This site on the tail terminator from Micrococcaceae posed a problem of mixed chemistry. Much of it was β-strand, where aromatic and aliphatic side chains lay among polar and charged ones, with a loop and a short helix alongside. A binder had to cover the nonpolar patches while accommodating the polar groups between them. The effects on binding described here may be reasonable, but they and the structures behind them were computed, never measured.

Target: MSATTDLLEGIARQLHTAGIGVYNPDGVYTPEQVGIVLKVVPASPDRVIVLNVYTPGAADNPDQPLSTTAVQVRTRGRANKPFDTDETLDAVNTLLQGQEQYRYGTVQALAVTRTSSVPLGQDGNKRFEHADNYYVDVELPPTLHRQ

Starting design: SERIERARRQIQLQARFIRDFVQWIEENAEEDQDIDALRRLFAATIQQAMESAEENGLAEEFEEEFEALQRRYRRAIRRAEREDERRRRRGEHH

Predicted complex (target, then binder):
Amino acid sequence: MSATTDLLEGIARQLHTAGIGVYNPDGVYTPEQVGIVLKVVPASPDRVIVLNVYTPGAADNPDQPLSTTAVQVRTRGRANKPFDTDETLDAVNTLLQGQEQYRYGTVQALAVTRTSSVPLGQDGNKRFEHADNYYVDVELPPTLHRQ
Amino acid sequence: SERIERARRQIQLQARFIRDFVQWIEENAEEDQDIDALRRLFAATIQQAMESAEENGLAEEFEEEFEALQRRYRRAIRRAEREDERRRRRGEHH
């Protein structure tokens, strides 16, 4: 439906195809998988990549058909395994950083740049979390009122 | 130097993300949010940016911007907390 949905689902499928994790939105993840999920942090499996968007509505420039979307790649590892998140995020960065002119459904992603990489400590089950934040410069799809 | 200019650009990108994140919190304060997760993300992100600025001799350059972002964040997160408190009080009386 939305450009945000196309972007997040597109990135999830891209990560899956690259073998970085498993995107299975209609199914159950096994404990051995790195589960790719959108927006909501699941109780299981231990290792996850959670994709979210933190783009404020007023950031778009009405005089240009381009916008910048702030995408968060949040990851969690196994209990007491502090480097699980580093390995996962290094693989994600290799795939995404510096990517140009890639299509996610209706969204043309012109450029992808990591803005920060921050450790988030452990959750209540001793699982380390880490967030990589990206800006994705996107070309907005045409509206019904113009092309 | 090129190293300092590269560091400045990275800190600017981090600051932009923090600004967008704070604005997102402002726009979504009335939604049911995981407030502790928002606090962890803000604290980790701004601390890293401030440390990067200090390590590269750029702390004075960014000080005012980081202070302004912290004030905006504090206001935004307090509003989200008040909305959460209102929901808890309604639920506790039903």

The 94-residue minibinder met the target with two helices. On helix 1, Leu13, Arg16, Phe17 and Asp20 gathered around target Tyr135, while Phe21 and Trp24 lay against target Tyr54. On helix 2, Arg40, Ala44 and Gln48 faced the strand running from target Ser117 to Leu120. Each trial was built on and compared with the reference, the best design up to that point.

## Trial 1: E27M

With E27M, the modelled interface was essentially unchanged, and the reference was kept. Glu27, on helix 1, had rested on target Pro56 and hydrogen-bonded to the backbone of Gly57. Methionine made no lasting contact, which suggested that those interactions contributed little in the starting design.

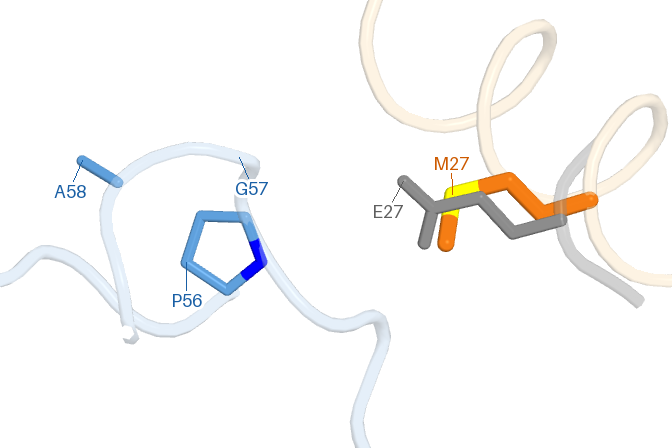
E27M near target Pro56, Gly57 and Ala58, with the old side chain in gray, the new one in orange and target residues in blue. These views use one predicted model apiece and draw its polar contacts as dashes; some don't hold up in repeat predictions, and the text doesn't count them.

## Trial 2: L13A

L13A was expected to reduce affinity and was dropped. Leu13 had reached from helix 1 to target Thr115 and Tyr135. The variant could not be placed reliably, perhaps because a lone methyl group was too short to cover that patch.

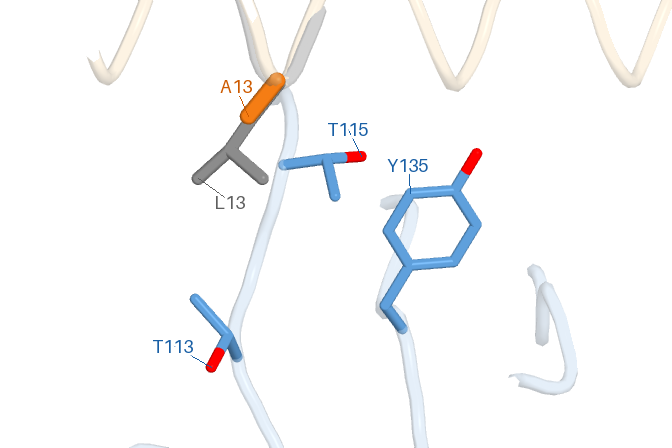
L13A laid onto the reference pose, with target Thr113, Thr115 and Tyr135.

## Trial 3: Q10I/R16H

The Q10I/R16H variant was expected to be a weaker binder and was set aside. On helix 1, Gln10 had only grazed target Thr115, whereas Arg16 had lain against Thr68 and Tyr135, hydrogen-bonding to the latter through its backbone. No dependable pose emerged. Histidine lacks arginine's reach, but either substitution could have been responsible.

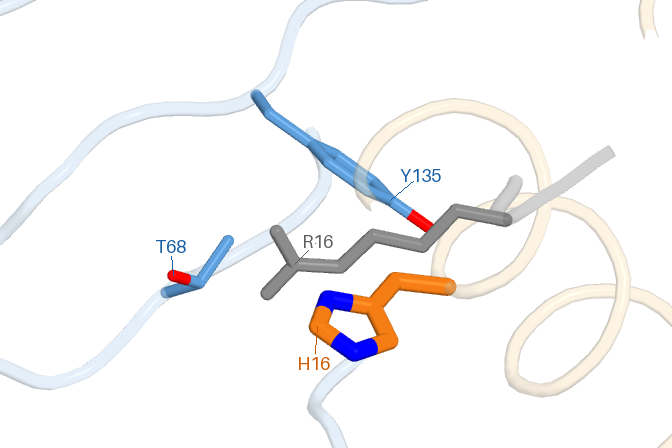
R16H beside target Thr68 and Tyr135.

## Trial 4: D20N/Q48Y

With D20N/Q48Y the modelled interface deteriorated, and the reference stood. Asp20 had touched target Pro56 and hydrogen-bonded to Tyr135, while Gln48 had bonded to the Ser117 backbone and lain on Val118. The variant's position was uncertain. A neutral amide may have been a poorer acceptor for Tyr135, or the new tyrosine too bulky; this pair could not distinguish them.

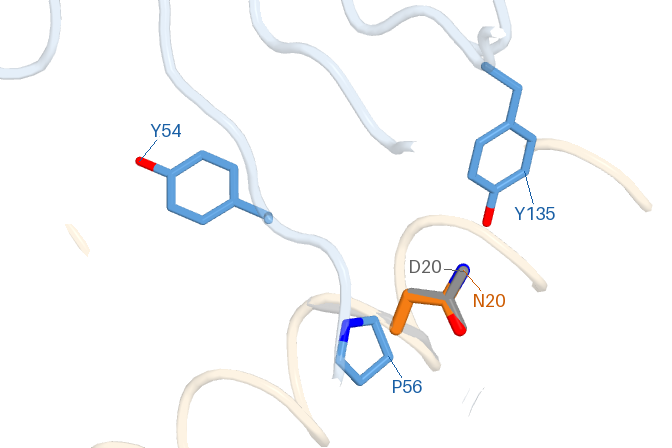
D20N superposed on the reference pose, with target Tyr54, Pro56 and Tyr135.

## Trial 5: T45Q

T45Q was expected to enhance affinity greatly and became the reference. Thr45, on helix 2, had barely reached target Ser116, Val118 and Asn133. The longer glutamine packed against Val118 and hydrogen-bonded to Gln72 and Asn133. An amide can both donate and accept hydrogen bonds, which probably suited these two target amides.

Nearby, binder Phe17 gained contact with target Val71 and binder Leu41 with Leu120, while Arg16, Arg40 and Ala44 lost their packing on target Thr68, Leu120 and Val118, respectively.

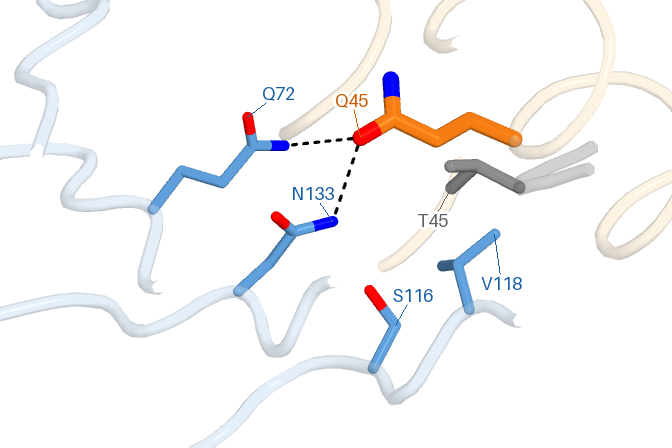
T45Q among target Gln72, Ser116, Val118 and Asn133.

## Trial 6: A37D

Adding A37D gave a design expected to be a stronger binder, and it was carried forward. Ala37, on helix 2, had scarcely touched target Arg74; aspartate formed a salt bridge with it. Because binder Arg40 also sat near Arg74, the carboxylate may have eased repulsion between them. Arg40 regained its packing on target Leu120 and added a hydrogen bond to the Gly121 backbone, and Gln48 packed on Val118.

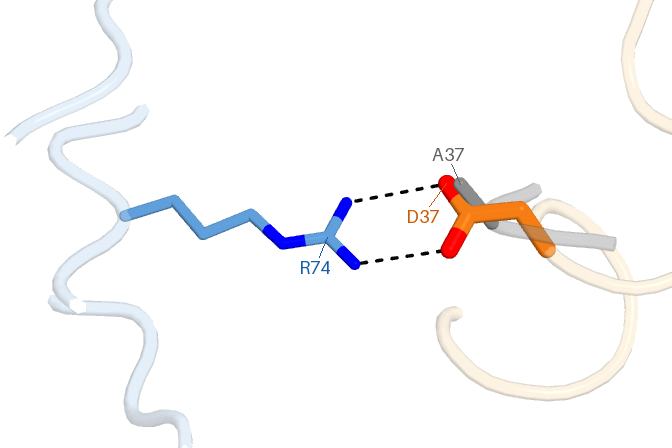
A37D opposite target Arg74.

## Trial 7: F17Y/D20T

The modelled interface deteriorated sharply with F17Y/D20T, which was discarded. Phe17 had nestled among target Tyr54, Ala70, Val71, Gln72, Asn133 and Tyr135, and Asp20 had hydrogen-bonded to Tyr135. No convincing pose was found. There may have been no room for an added hydroxyl on the ring, or threonine may have fallen short of Tyr135.

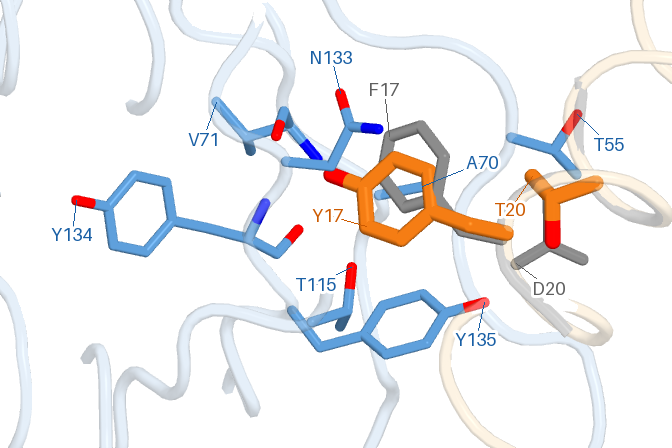
F17Y/D20T laid onto the reference pose, near target residues including Ala70, Val71, Asn133 and Tyr135.

## Trial 8: R40V

R40V was expected to reduce affinity severely and was not retained. Arg40 had formed a salt bridge with target Glu129, lain along Leu120, and hydrogen-bonded to the backbone of Leu120, Gly121 and Gln122. Short, nonpolar valine kept no stable contact. The binder shifted, and its Phe17 left target Val71. Arginine's network apparently far outweighed the cost of sitting near target Arg74.

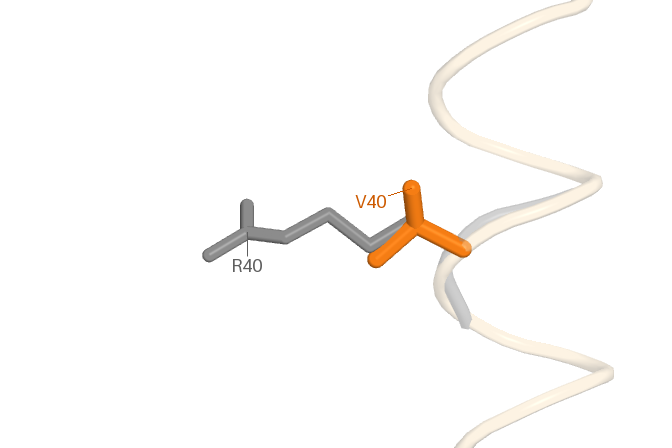
R40V, with the old binder laid onto the new pose and no target residue close enough to draw.

## Trial 9: F17G

F17G produced what was expected to be a much weaker binder, so the reference remained. Glycine merely brushed target Tyr135, vacating the space the ring had filled. Hydrogen bonds from binder Gln10 to the target Thr115 backbone, from the Arg16 backbone to target Tyr135, and from Gln45 to target Gln72 also disappeared. The ring seemed to support neighbouring interactions, though glycine may also have loosened the helix.

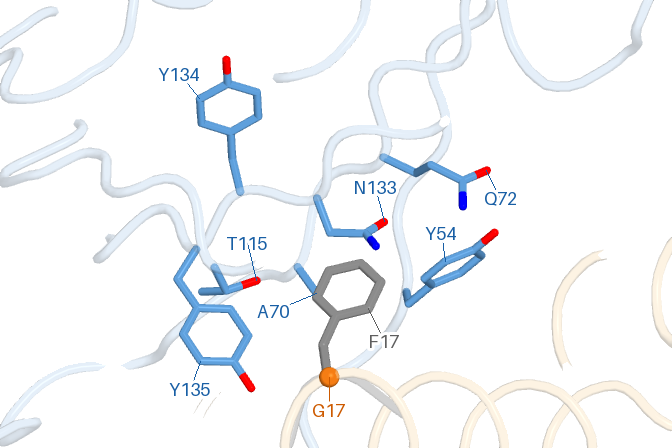
F17G with surrounding target residues, including Tyr54, Ala70, Gln72, Asn133 and Tyr135.

## Trial 10: F17H/Q23W

Under F17H/Q23W the modelled interface deteriorated markedly, and neither substitution was kept. Histidine still touched target Tyr54 and Asn133, gained a hydrogen bond to Asn133 and kept the backbone bond to Tyr135. However, it no longer packed on Ala70, Val71, Gln72 or Tyr135, and binder Gln45 lost its bond to Gln72. Trp23 lay on target Thr55 and Pro56, where glutamine had made no persistent contact. The smaller, more polar ring at 17 was a plausible cause, though it was not tested alone.

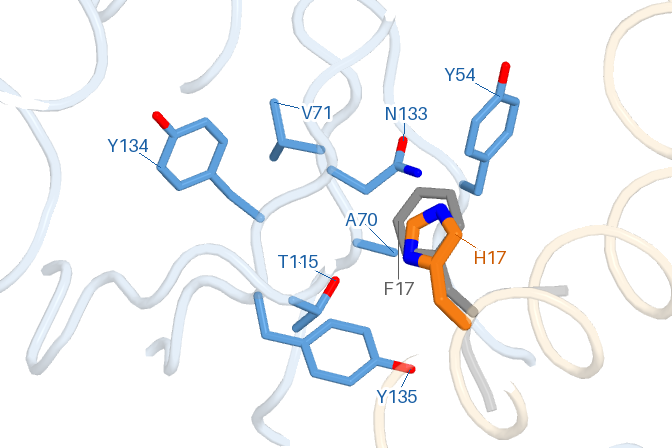
F17H amid target residues including Tyr54, Ala70, Val71, Asn133 and Tyr135.

## Trial 11: R16K

R16K was expected to leave affinity about the same and was not adopted. Lysine reproduced both arginine's packing on target Tyr135 and its backbone hydrogen bond. Both residues have a long aliphatic stem and a positive charge, so the guanidinium group itself appeared dispensable.

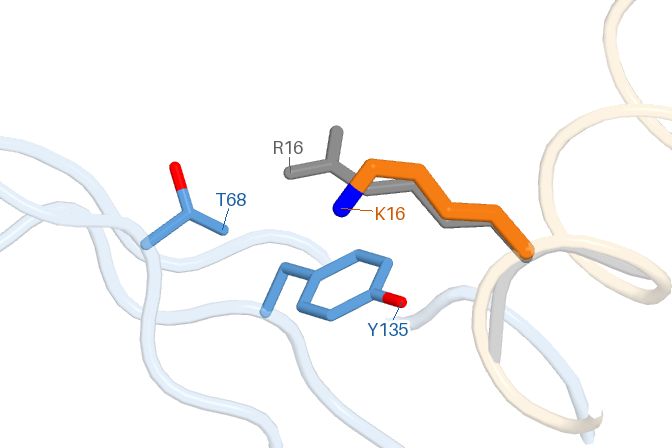
R16K next to target Thr68 and Tyr135.

## Trial 12: Q14K/Q48H

Q14K/Q48H improved the modelled interface and became the reference. Lys14, like the glutamine before it, only skimmed target Thr115 and Ser116. His48 stayed on Val118 but gave up the hydrogen bond to the Ser117 backbone. Binder Ala44 gained contact with target Leu120, while Gln10 lost its bond to the Thr115 backbone and Phe17 its contact with Tyr54. These exchanges did not clearly explain the gain, and neither substitution could be credited alone.

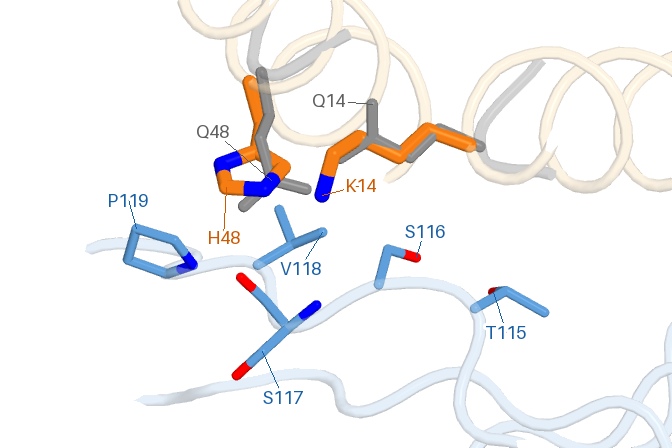
Q48H and Q14K along the target strand from Thr115 to Pro119.

## Trial 13: K14L/Q23M

The K14L/Q23M variant was expected to bind about as well as the reference, which stayed in place. Leu14 packed on target Ser116 and Val118, and Met23 touched Pro56 as Gln23 now did. Binder Phe17 recovered contact with target Tyr54 and Gln72, but Leu13 slipped off Tyr135. The added nonpolar contact brought no evident net benefit.

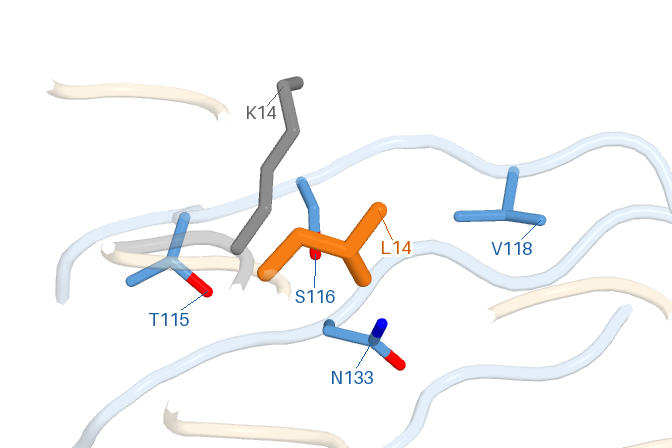
K14L near target Thr115, Ser116, Val118 and Asn133.

## Trial 14: D20E/E27R

D20E/E27R was expected to reduce affinity substantially and was dropped. Asp20 had contacted target Pro56 and hydrogen-bonded to Tyr135. Glu27 had packed on Pro56 and Ala58 and bonded to the backbone of Gly57 and Ala58, at the start of a helix, where exposed NH groups generally favor an acid. The variant had no reliable pose. Either charge reversal there or an overlong acid at 20 could have been the cause.

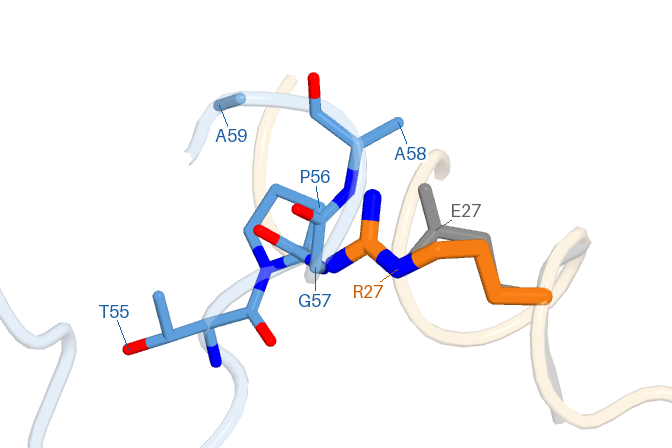
E27R superposed on the reference pose, beside target Thr55 to Ala59.

## Trial 15: E65A

The modelled interface held steady with E65A, and the reference was unchanged. Position 65 lay on helix 3, and neither glutamate nor alanine made sustained contact with the target, consistent with the lack of effect.

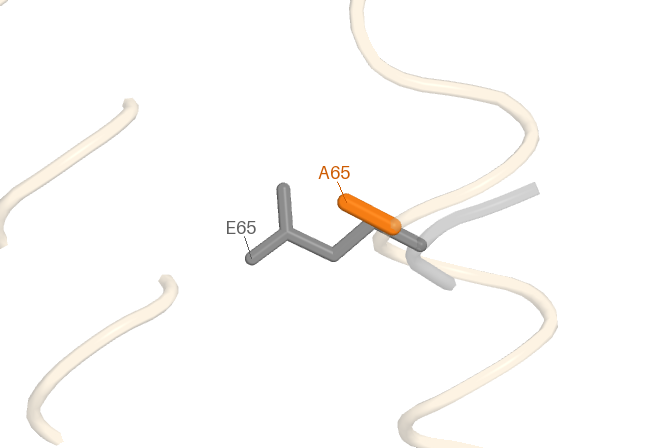
E65A, with no target residue near enough to be shown.

## Trial 16: R40Q

With R40Q, the design was expected to be a far weaker binder and was set aside. No trustworthy pose was obtained. Glutamine can donate hydrogen bonds, but it is shorter than arginine and neutral. Like valine, it could not form the salt bridge to target Glu129, and it probably could not span the Leu120 to Gln122 backbone either.

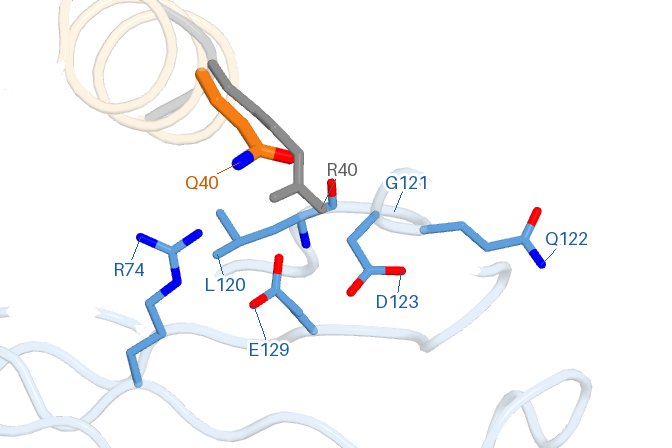
R40Q laid onto the reference pose, with target Arg74, Leu120 to Asp123 and Glu129.

## Trial 17: F17M/E27I

F17M/E27I caused the modelled interface to deteriorate greatly and was not kept. Methionine retained contact with target Ala70, Asn133 and Tyr135 but not Val71 or Thr115, and binder Gln45 again lost its bond to target Gln72. Ile27 kept none of glutamate's contacts with target Pro56, Gly57 and Ala58. The earlier tolerance of E27M pointed toward the missing ring, but that was a different substitution in a different reference, so the cause remained uncertain.

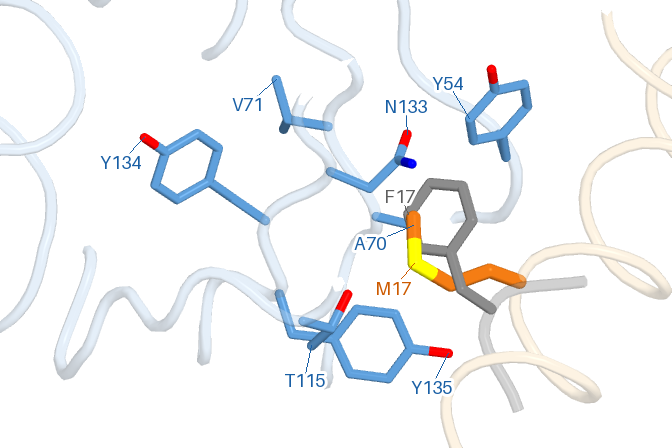
F17M among target residues including Ala70, Val71, Thr115, Asn133 and Tyr135.

## The final design

The best design came from trial 12 and carried Q14K/A37D/T45Q/Q48H. It was expected to be a much stronger binder than the starting design, and its interface was modelled with confidence.

Final design: SERIERARRQIQLKARFIRDFVQWIEENAEEDQDIDDLRRLFAAQIQHAMESAEENGLAEEFEEEFEALQRRYRRAIRRAEREDERRRRRGEHH

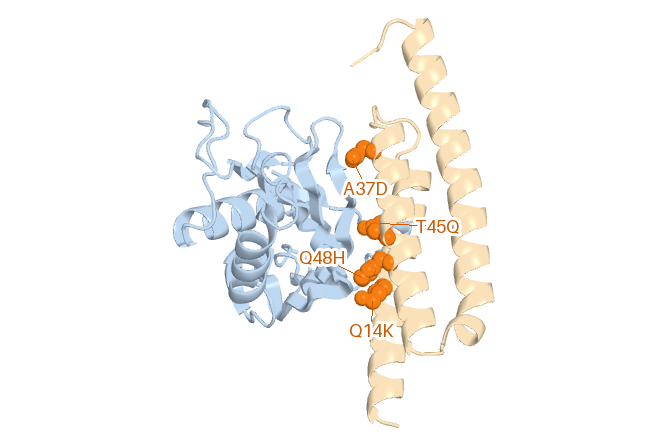
The whole final complex, with the target in pale blue, the binder in pale orange and side chains that differ from the start as orange spheres.

On helix 1, the predictions favored phenylalanine at 17, against target Ala70, Val71, Thr115, Asn133 and Tyr135. Every variant replacing it fared much worse, although only glycine was tried alone. They preferred leucine to alanine at 13 and accepted arginine or lysine at 16. Asp20 seemed worth keeping for its bond to target Tyr135, though it was only ever changed in pairs. Phe21 and Trp24 covered target Tyr54 but went untested.

On helix 2, the predictions favored well-matched polar side chains: glutamine at 45 for target Gln72 and Asn133, aspartate at 37 for target Arg74, and arginine at 40 for target Glu129 and the nearby backbone. His48 on target Val118 was favored only as a pair with Lys14. The predictions argued against shrinking the side chains at 13 and 17 or putting a shorter, neutral residue at 40, and showed no gain from the more hydrophobic replacements tried at 14, 23 and 27.